Designing a minibinder for the Prp protease

The target is Prp, a bacterial ribosomal processing cysteine protease.

Target sequence: MIDIQFQSEGSNIMSVTITGHADAGPYGYDIVCSAVSALSIGTVNSLSEIAEIHLDVNSAEESGGYLKFTIPTDITQKQMETSQILLKSLQLSLNSIEEEYSEYVNINSL

Starting binder sequence: MSEEDDEEFVRELKALVESAMRKEEEAFEELAKDDDDVEDFEDFLAEMTRTVDRFLRELLERRKRKRQ

Computed backbone of the complex, before any changes:
């Protein structure tokens, strides 16, 4: 099971946690794991390159995969606005994957 | 695993990622408000494409090494 958690403060998404995307599984699970990984890495890169922020990124592959990235609080209003566009885009893309692969993906917002 | 199996895996993965990225494109267009956001949208698409291409290339290399 790939578990994805979006943590918000008010209307702003502040962190994303993804686990289980490196676990071995059937062919369809491996496809979904790879897709979630690609989209998440692409978003992390976009946050750095486009919003021009320094993310706090923690990752490990040993326990079935762990990725957490956190938006810093000492950024401009424009940087936060751009970051939210990118993060909400990721949230929608991952929701669309969960809708098709609900047996493999679970998404929570706190 | 054969080279054909790896190519099919990558093809299906790319299709899934592209489908999900269409949702990202829709969201970005809906949330974008000014000329800076339009430029950011173009940069976003370029960055995502570059990252996905690199990821697919690295994935194929890892699967090729497992076959050897």
């Amino acid at each position: 099971m790939i578990d994805i958690q979006f943590q918000s403060e008010g209307s702003n998404i502040m962190s994303v946690t993804i686990t289980g995307h490196a676990d071995a599984g059937p062919y369809g699970y491996d496809i979904v794991c790879s897709a979630v990984s690609a989209l998440s890495i692409g978003t992390v890169n976009s946050l750095s390159e486009i919003a021009e922020i320094h993310l706090d990124v923690n990752s490990a592959e040993e326990s079935g995969g762990y990725l957490k990235f956190t938006i810093p609080t000492d950024i401009t209003q424009k940087q936060m606005e751009t970051s939210q566009i990118l993060l909400k885009s990721l949230q929608l893309s991952l929701n669309s994957i969960e809708e098709e692969y609900s047996e493999y993906v679970n998404i929570n917002s706190l | 695993m054969s080279e054909e199996d790896d190519e099919e895996f990558v093809r299906e993965l790319k299709a899934l990622v592209e489908s999900a990225m269409r949702k990202e494109e829709e969201a970005f267009e809906e949330l974008a408000k000014d000329d800076d956001d339009v430029e950011d949208f173009e940069d976003f698409l370029a960055e995502m494409t570059r990252t996905v291409d690199r990821f697919l290339r690295e994935l194929l290399e890892r699967r090729k090494r497992k076959r050897q």

All structures and binding outcomes here are computed predictions, not laboratory measurements.

Problem: Does swapping Met48 to Thr and Thr51 to Trp, in the binder's second helix, weaken or strengthen binding?

Solution: It weakens predicted binding, so the starting design remains the template, the best design so far. Met48 lies against target Leu39 and Gly42, whereas the shorter Thr only grazes target Ser46. Trp51 gains a hydrogen bond to the target's Ala38 backbone but gives up one to its Asn45. Either swap could be responsible.

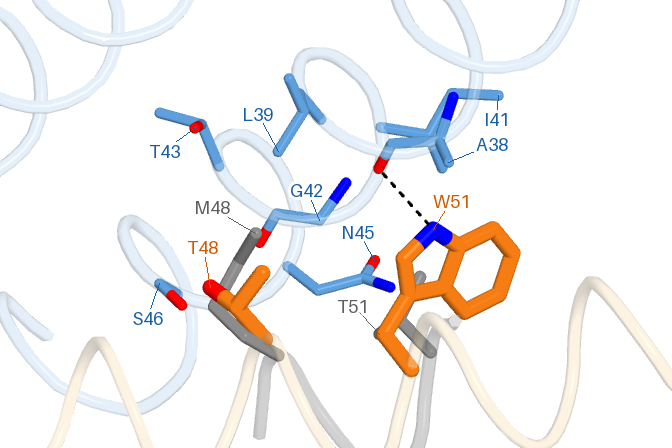
Thr51 to Trp and Met48 to Thr near target Ala38, Leu39, Gly42 and Asn45, with old side chains gray, new ones orange and target residues blue. These views use one predicted model apiece and draw its polar contacts as dashes; some don't hold up in repeat predictions, and the text doesn't count them.

Problem: Is swapping Phe9 to His and Ala27 to Arg, in the binder's first helix, an improvement or a regression?

Solution: A large predicted regression. In the template, Phe9 rests on target Tyr27, Asp30 and Ile31, and Ala27 on target Ser89 and Leu92. The variant cannot be placed reliably, so blaming the more polar ring or the bulky Arg is conjecture.

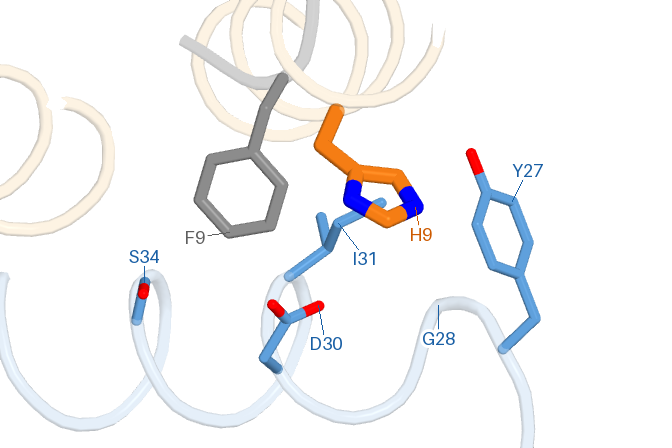
Phe9 to His beside target Tyr27, Asp30 and Ile31.

Problem: How does binding fare with Val17 to Ala and Phe28 to Leu, both in the first helix?

Solution: Predicted binding is impaired. Position 17 loses its contact with target Ala35, and Leu28 only brushes the surface where Phe met target Ile85 and Leu86. Both swaps remove hydrophobic bulk, which plausibly loosens the fit.

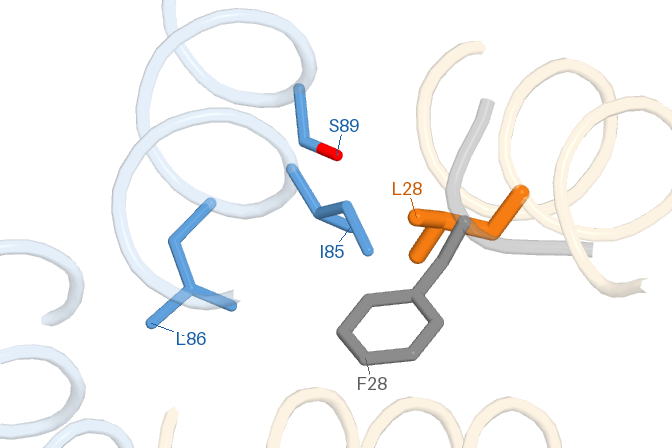
Phe28 to Leu beside target Ile85, Leu86 and Ser89.

Problem: Would Phe28 to Leu with Phe44 to Ile, one on each helix, compromise the binder's hold?

Solution: Yes, the modelled hold is far weaker. Leu28 touches target Ile85 and Ser89, and Ile44 keeps target Leu86 while adding Ile50. However, binder Asp40 and Asp43 lose target Ile50, and binder Met48 loses target Leu39. Removing both rings may disturb how the second helix sits.

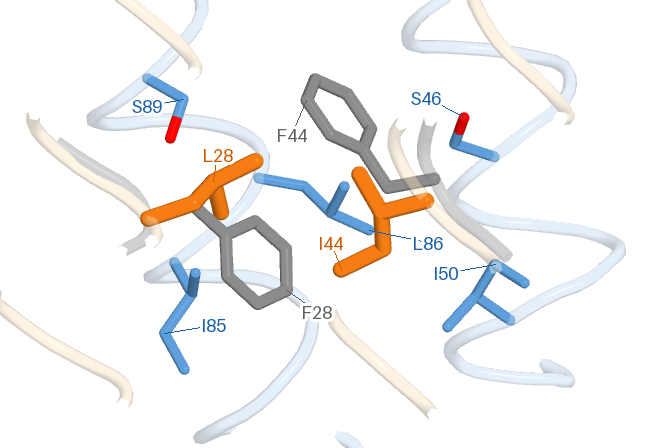
Phe44 to Ile and Phe28 to Leu near target Ile50, Ile85 and Leu86.

Problem: Would a binder with Leu16 to Val and Arg54 to Thr be preferred over the template?

Solution: No, neither is predicted to bind better, and the template stays. On the first helix, Val16 keeps target Ala35 and Tyr101 and trades Val32 for Ile31 and Ile97, so a smaller hydrophobic residue seems adequate. On the second, Arg54 has only a glancing contact with target Asn45 to lose.

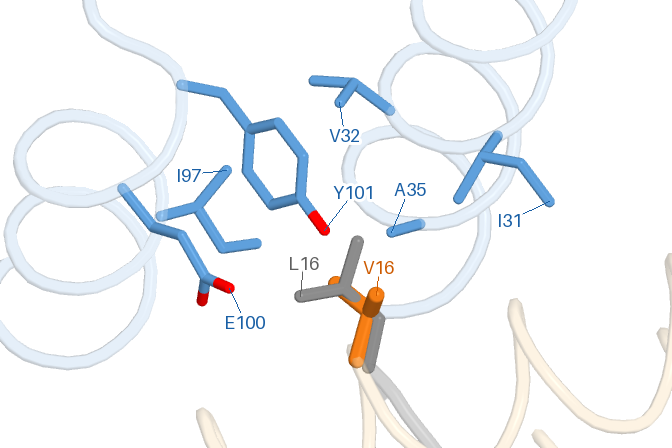
Leu16 to Val among target Ile31, Val32, Ala35, Ile97 and Tyr101.

Problem: Would you expect Phe9 to Lys and Ala20 to Val, in the first helix, to destabilise the complex?

Solution: Yes, the predicted destabilisation is large. Lys9 still reaches target Tyr27 and Ile31 but loses Asp30, and binder Glu12 no longer hydrogen bonds to that tyrosine. Val20 keeps target Ser93 but loses Ile97. A flexible, charged chain may replace a ring poorly, or Val may crowd a small space.

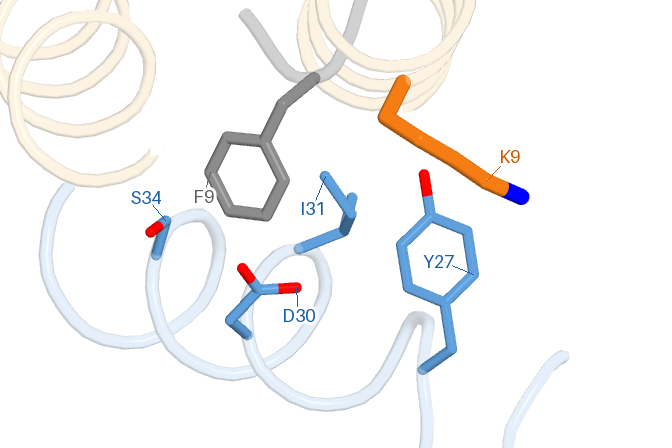
Phe9 to Lys beside target Tyr27, Asp30 and Ile31.

Problem: Does swapping Phe9 to Asn and Leu13 to Glu, a helical turn apart, weaken or strengthen binding?

Solution: It greatly weakens predicted binding. No dependable bound arrangement emerges, so the new contacts are unknown. In the template, Leu13 covers target Ser34 and Ala35, next to the patch under binder Phe9. Making both positions polar probably removes a hydrophobic anchor.

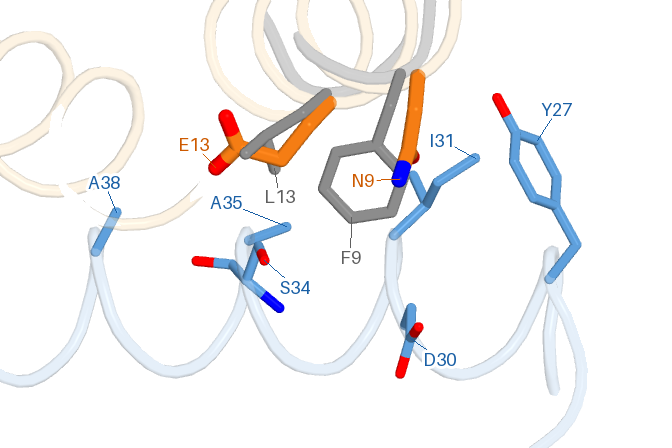
Phe9 to Asn and Leu13 to Glu near target Tyr27, Ile31, Ser34 and Ala35.

Problem: Is Glu12 to Asp with Phe28 to Val, both in the first helix, an improvement or a regression?

Solution: Neither; computed binding is on par, and the template is kept. Asp12 preserves the hydrogen bond to target Tyr27, though it no longer lies against that residue. Val28 loses target Ile85 and Leu86, while binder Asp40 gains a hydrogen bond to target Thr82. Gains elsewhere may offset the missing ring.

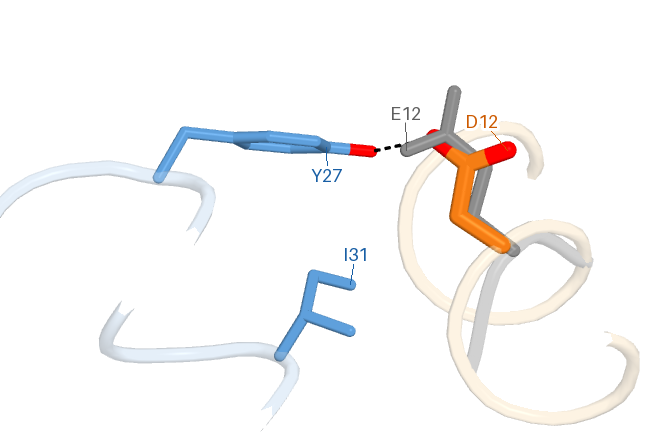
Glu12 to Asp beside target Tyr27 and Ile31.

Problem: What happens to binding with Val17 to Thr and Asp40 to Leu?

Solution: Predicted binding is about unchanged, and neither swap is adopted. Thr17, similar in shape to Val, still meets target Ala35. On the second helix, position 40 moves from target Ile50 to Thr82 and Ile85. That nonpolar contact may be offset by losing the salt bridge between binder Asp37 and target Lys78.

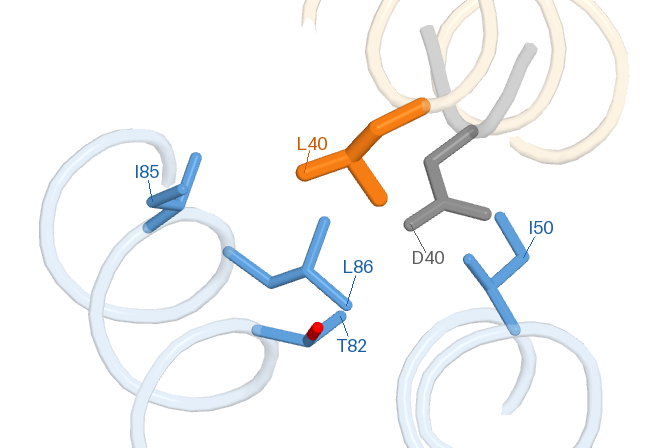
Asp40 to Leu near target Ile50, Thr82 and Ile85.

Problem: Would Phe9 to Leu and Met21 to Phe, in the first helix, loosen the binder's hold?

Solution: Yes, the hold is predicted to loosen. Phe21 settles onto target Leu39, which Met only skims. But Leu9 keeps just target Ile31, and binder Glu12 loses its hydrogen bond to target Tyr27. The losses cluster around position 9, suggesting that hydrophobicity alone cannot replace its ring.

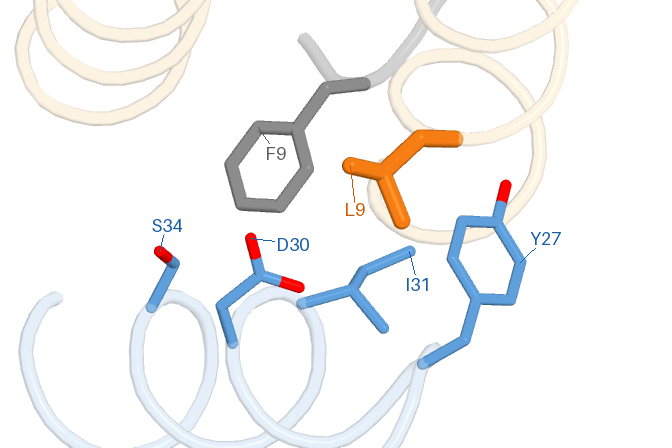
Phe9 to Leu beside target Tyr27, Asp30 and Ile31.

Problem: Would Phe9 to Leu paired with Val17 to Ala be preferred over the template?

Solution: No, the template is expected to bind better. Leu9 again loses target Tyr27 and Asp30, and Ala17 falls short of target Ala35. Binder Thr51 also loses its hydrogen bond to target Asn45. The smaller side chains probably leave gaps, though their effects cannot be separated.

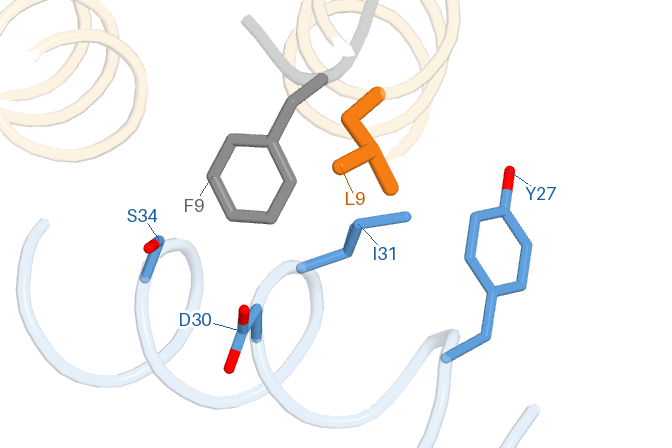
Phe9 to Leu near target Tyr27, Ile31 and Ser34.

Problem: Would you expect Met21 to Phe together with Asp40 to Leu to destabilise the complex?

Solution: No, the complex is predicted to be more stable, and this variant becomes the template. Phe21 rests on target Leu39 and Leu40 on target Ile85, while binder Phe44 adds target Ser46 and Ser89. Better coverage of hydrophobic surface is a likely reason. Neither swap brings a gain with its earlier partner, and neither can take sole credit.

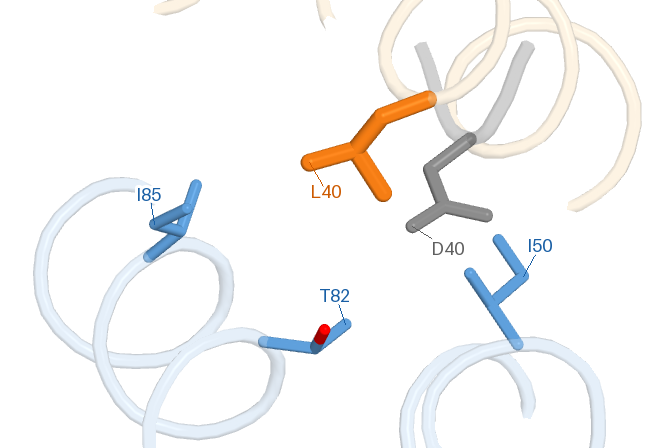
Asp40 to Leu among target Ile50, Thr82 and Ile85.

Problem: Does swapping Glu24 to Gln and Phe28 to Val, in the new template's first helix, weaken or strengthen binding?

Solution: It sharply weakens modelled binding. Gln24 keeps the hydrogen bonds to target Ser89 and Ser93, while Val28 loses target Ile85. The contacts hardly explain so large a drop, since Val28 is tolerated alongside Asp12. Perhaps a neutral amide accepts these hydrogen bonds less strongly than a charged carboxylate.

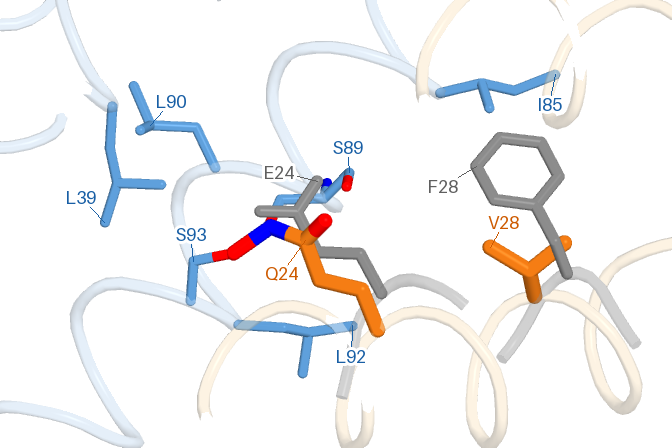
Glu24 to Gln and Phe28 to Val near target Ile85, Ser89 and Ser93.

Problem: Is Glu47 to Val with Leu60 to Glu, both in the second helix, an improvement or a regression?

Solution: A predicted improvement, and both swaps join the template. Val47 keeps target Asn45, Ser46 and Glu49 and adds Ile50, while binder Arg50 forms a salt bridge with target Glu49. Removing a negative charge beside that glutamate plausibly relieves repulsion. Position 60 has no lasting target contact before or after, though an indirect contribution is possible.

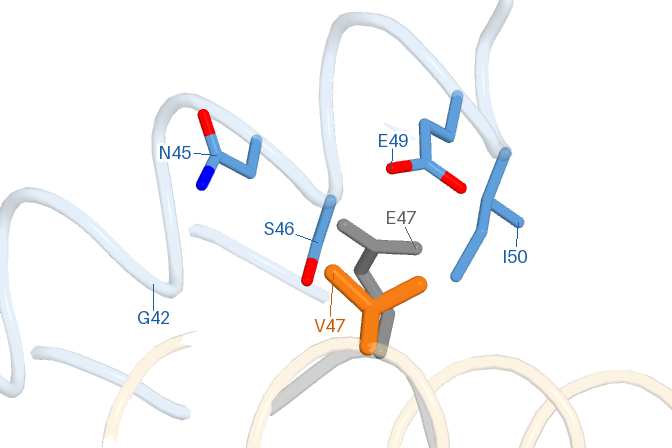
Glu47 to Val beside target Asn45, Ser46, Glu49 and Ile50.

Problem: How does binding respond to Glu8 to Arg and Glu24 to Gln, in the first helix?

Solution: Predicted binding is severely impaired, so the template stands. Position 8 stays clear of the target either way. Gln24 still touches target Ser89 and Ser93 but no longer hydrogen bonds to them, and binder Phe21 loses target Leu39. Another large drop with Gln24 suggests the carboxylate matters, although that swap is never tested alone.

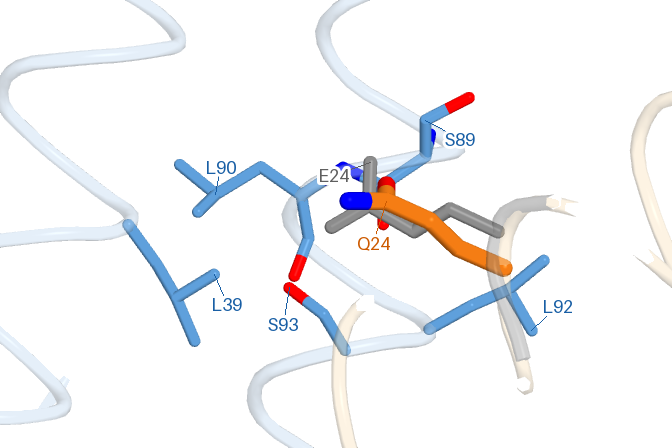
Glu24 to Gln near target Leu39, Ser89 and Ser93.

Problem: Would Val17 to Thr with Phe28 to Val, both in the first helix, compromise the binder's hold?

Solution: Yes, the computed hold is much weaker. Thr17 keeps target Leu39 but loses Ala35, and Val28 merely grazes target Ile85 and Ser89. Binder Phe21 slips off target Leu39, and binder Glu24 loses its hydrogen bond to target Ser89. Each swap is tolerated in another pairing on the starting design, so the cost seems to depend on their combination or on the changed template.

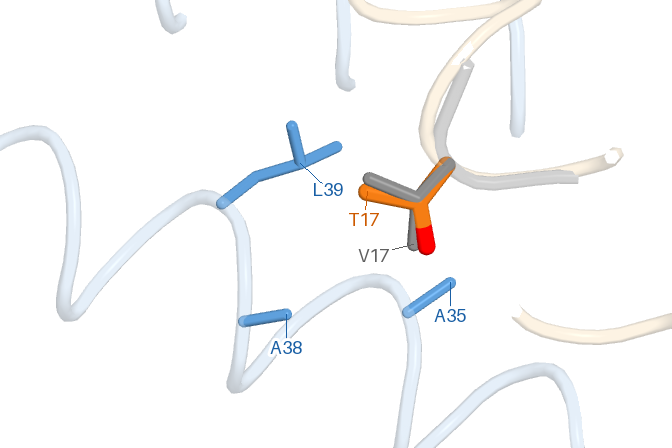
Val17 to Thr beside target Ala35, Ala38 and Leu39.

The best design overall carries Met21 to Phe, Asp40 to Leu, Glu47 to Val and Leu60 to Glu. It is predicted to bind far better than the start, with a confidently modelled interface.

Final binder sequence: MSEEDDEEFVRELKALVESAFRKEEEAFEELAKDDDDVELFEDFLAVMTRTVDRFLRELEERRKRKRQ

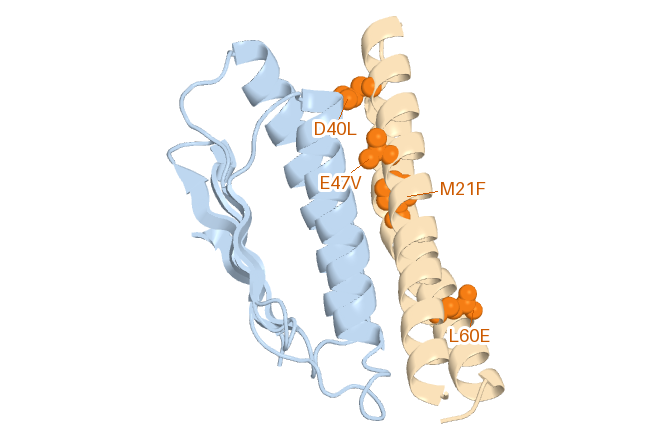
The final complex, with the target pale blue, the binder pale orange and side chains that differ from the start as orange spheres.

For this target, the predictions favor a broad hydrophobic face across two helices, with a few well-placed polar groups. On the binder's first helix, that means aromatic Phe9 against target Ile31, nonpolar Leu13, Leu16 and Val17 around target Ala35, small Ala20 by target Ile97, and Phe21 on target Leu39. Glu24 supplies a carboxylate for target Ser89 and Ser93. Position 16 also appears to accept Val.

Further along, they favor binder Phe28 and Leu40 over target Ile85, Phe44 on target Leu86, and a long Met48 reaching target Leu39. Uncharged Val47 sits by target Glu49 and Ile50, with binder Arg50 providing a salt bridge, and Thr51 hydrogen bonds to target Asn45. Binder Phe55 covers target Ala38 and Ile41, but is never varied.

The predictions argue against polar replacements at binder positions 9 and 13, neutralising Glu24, keeping an acid at 47, and shrinking the interface phenylalanines, although Phe28 is dispensable in one pairing. Since every trial changes two residues, these preferences for individual positions remain inferences.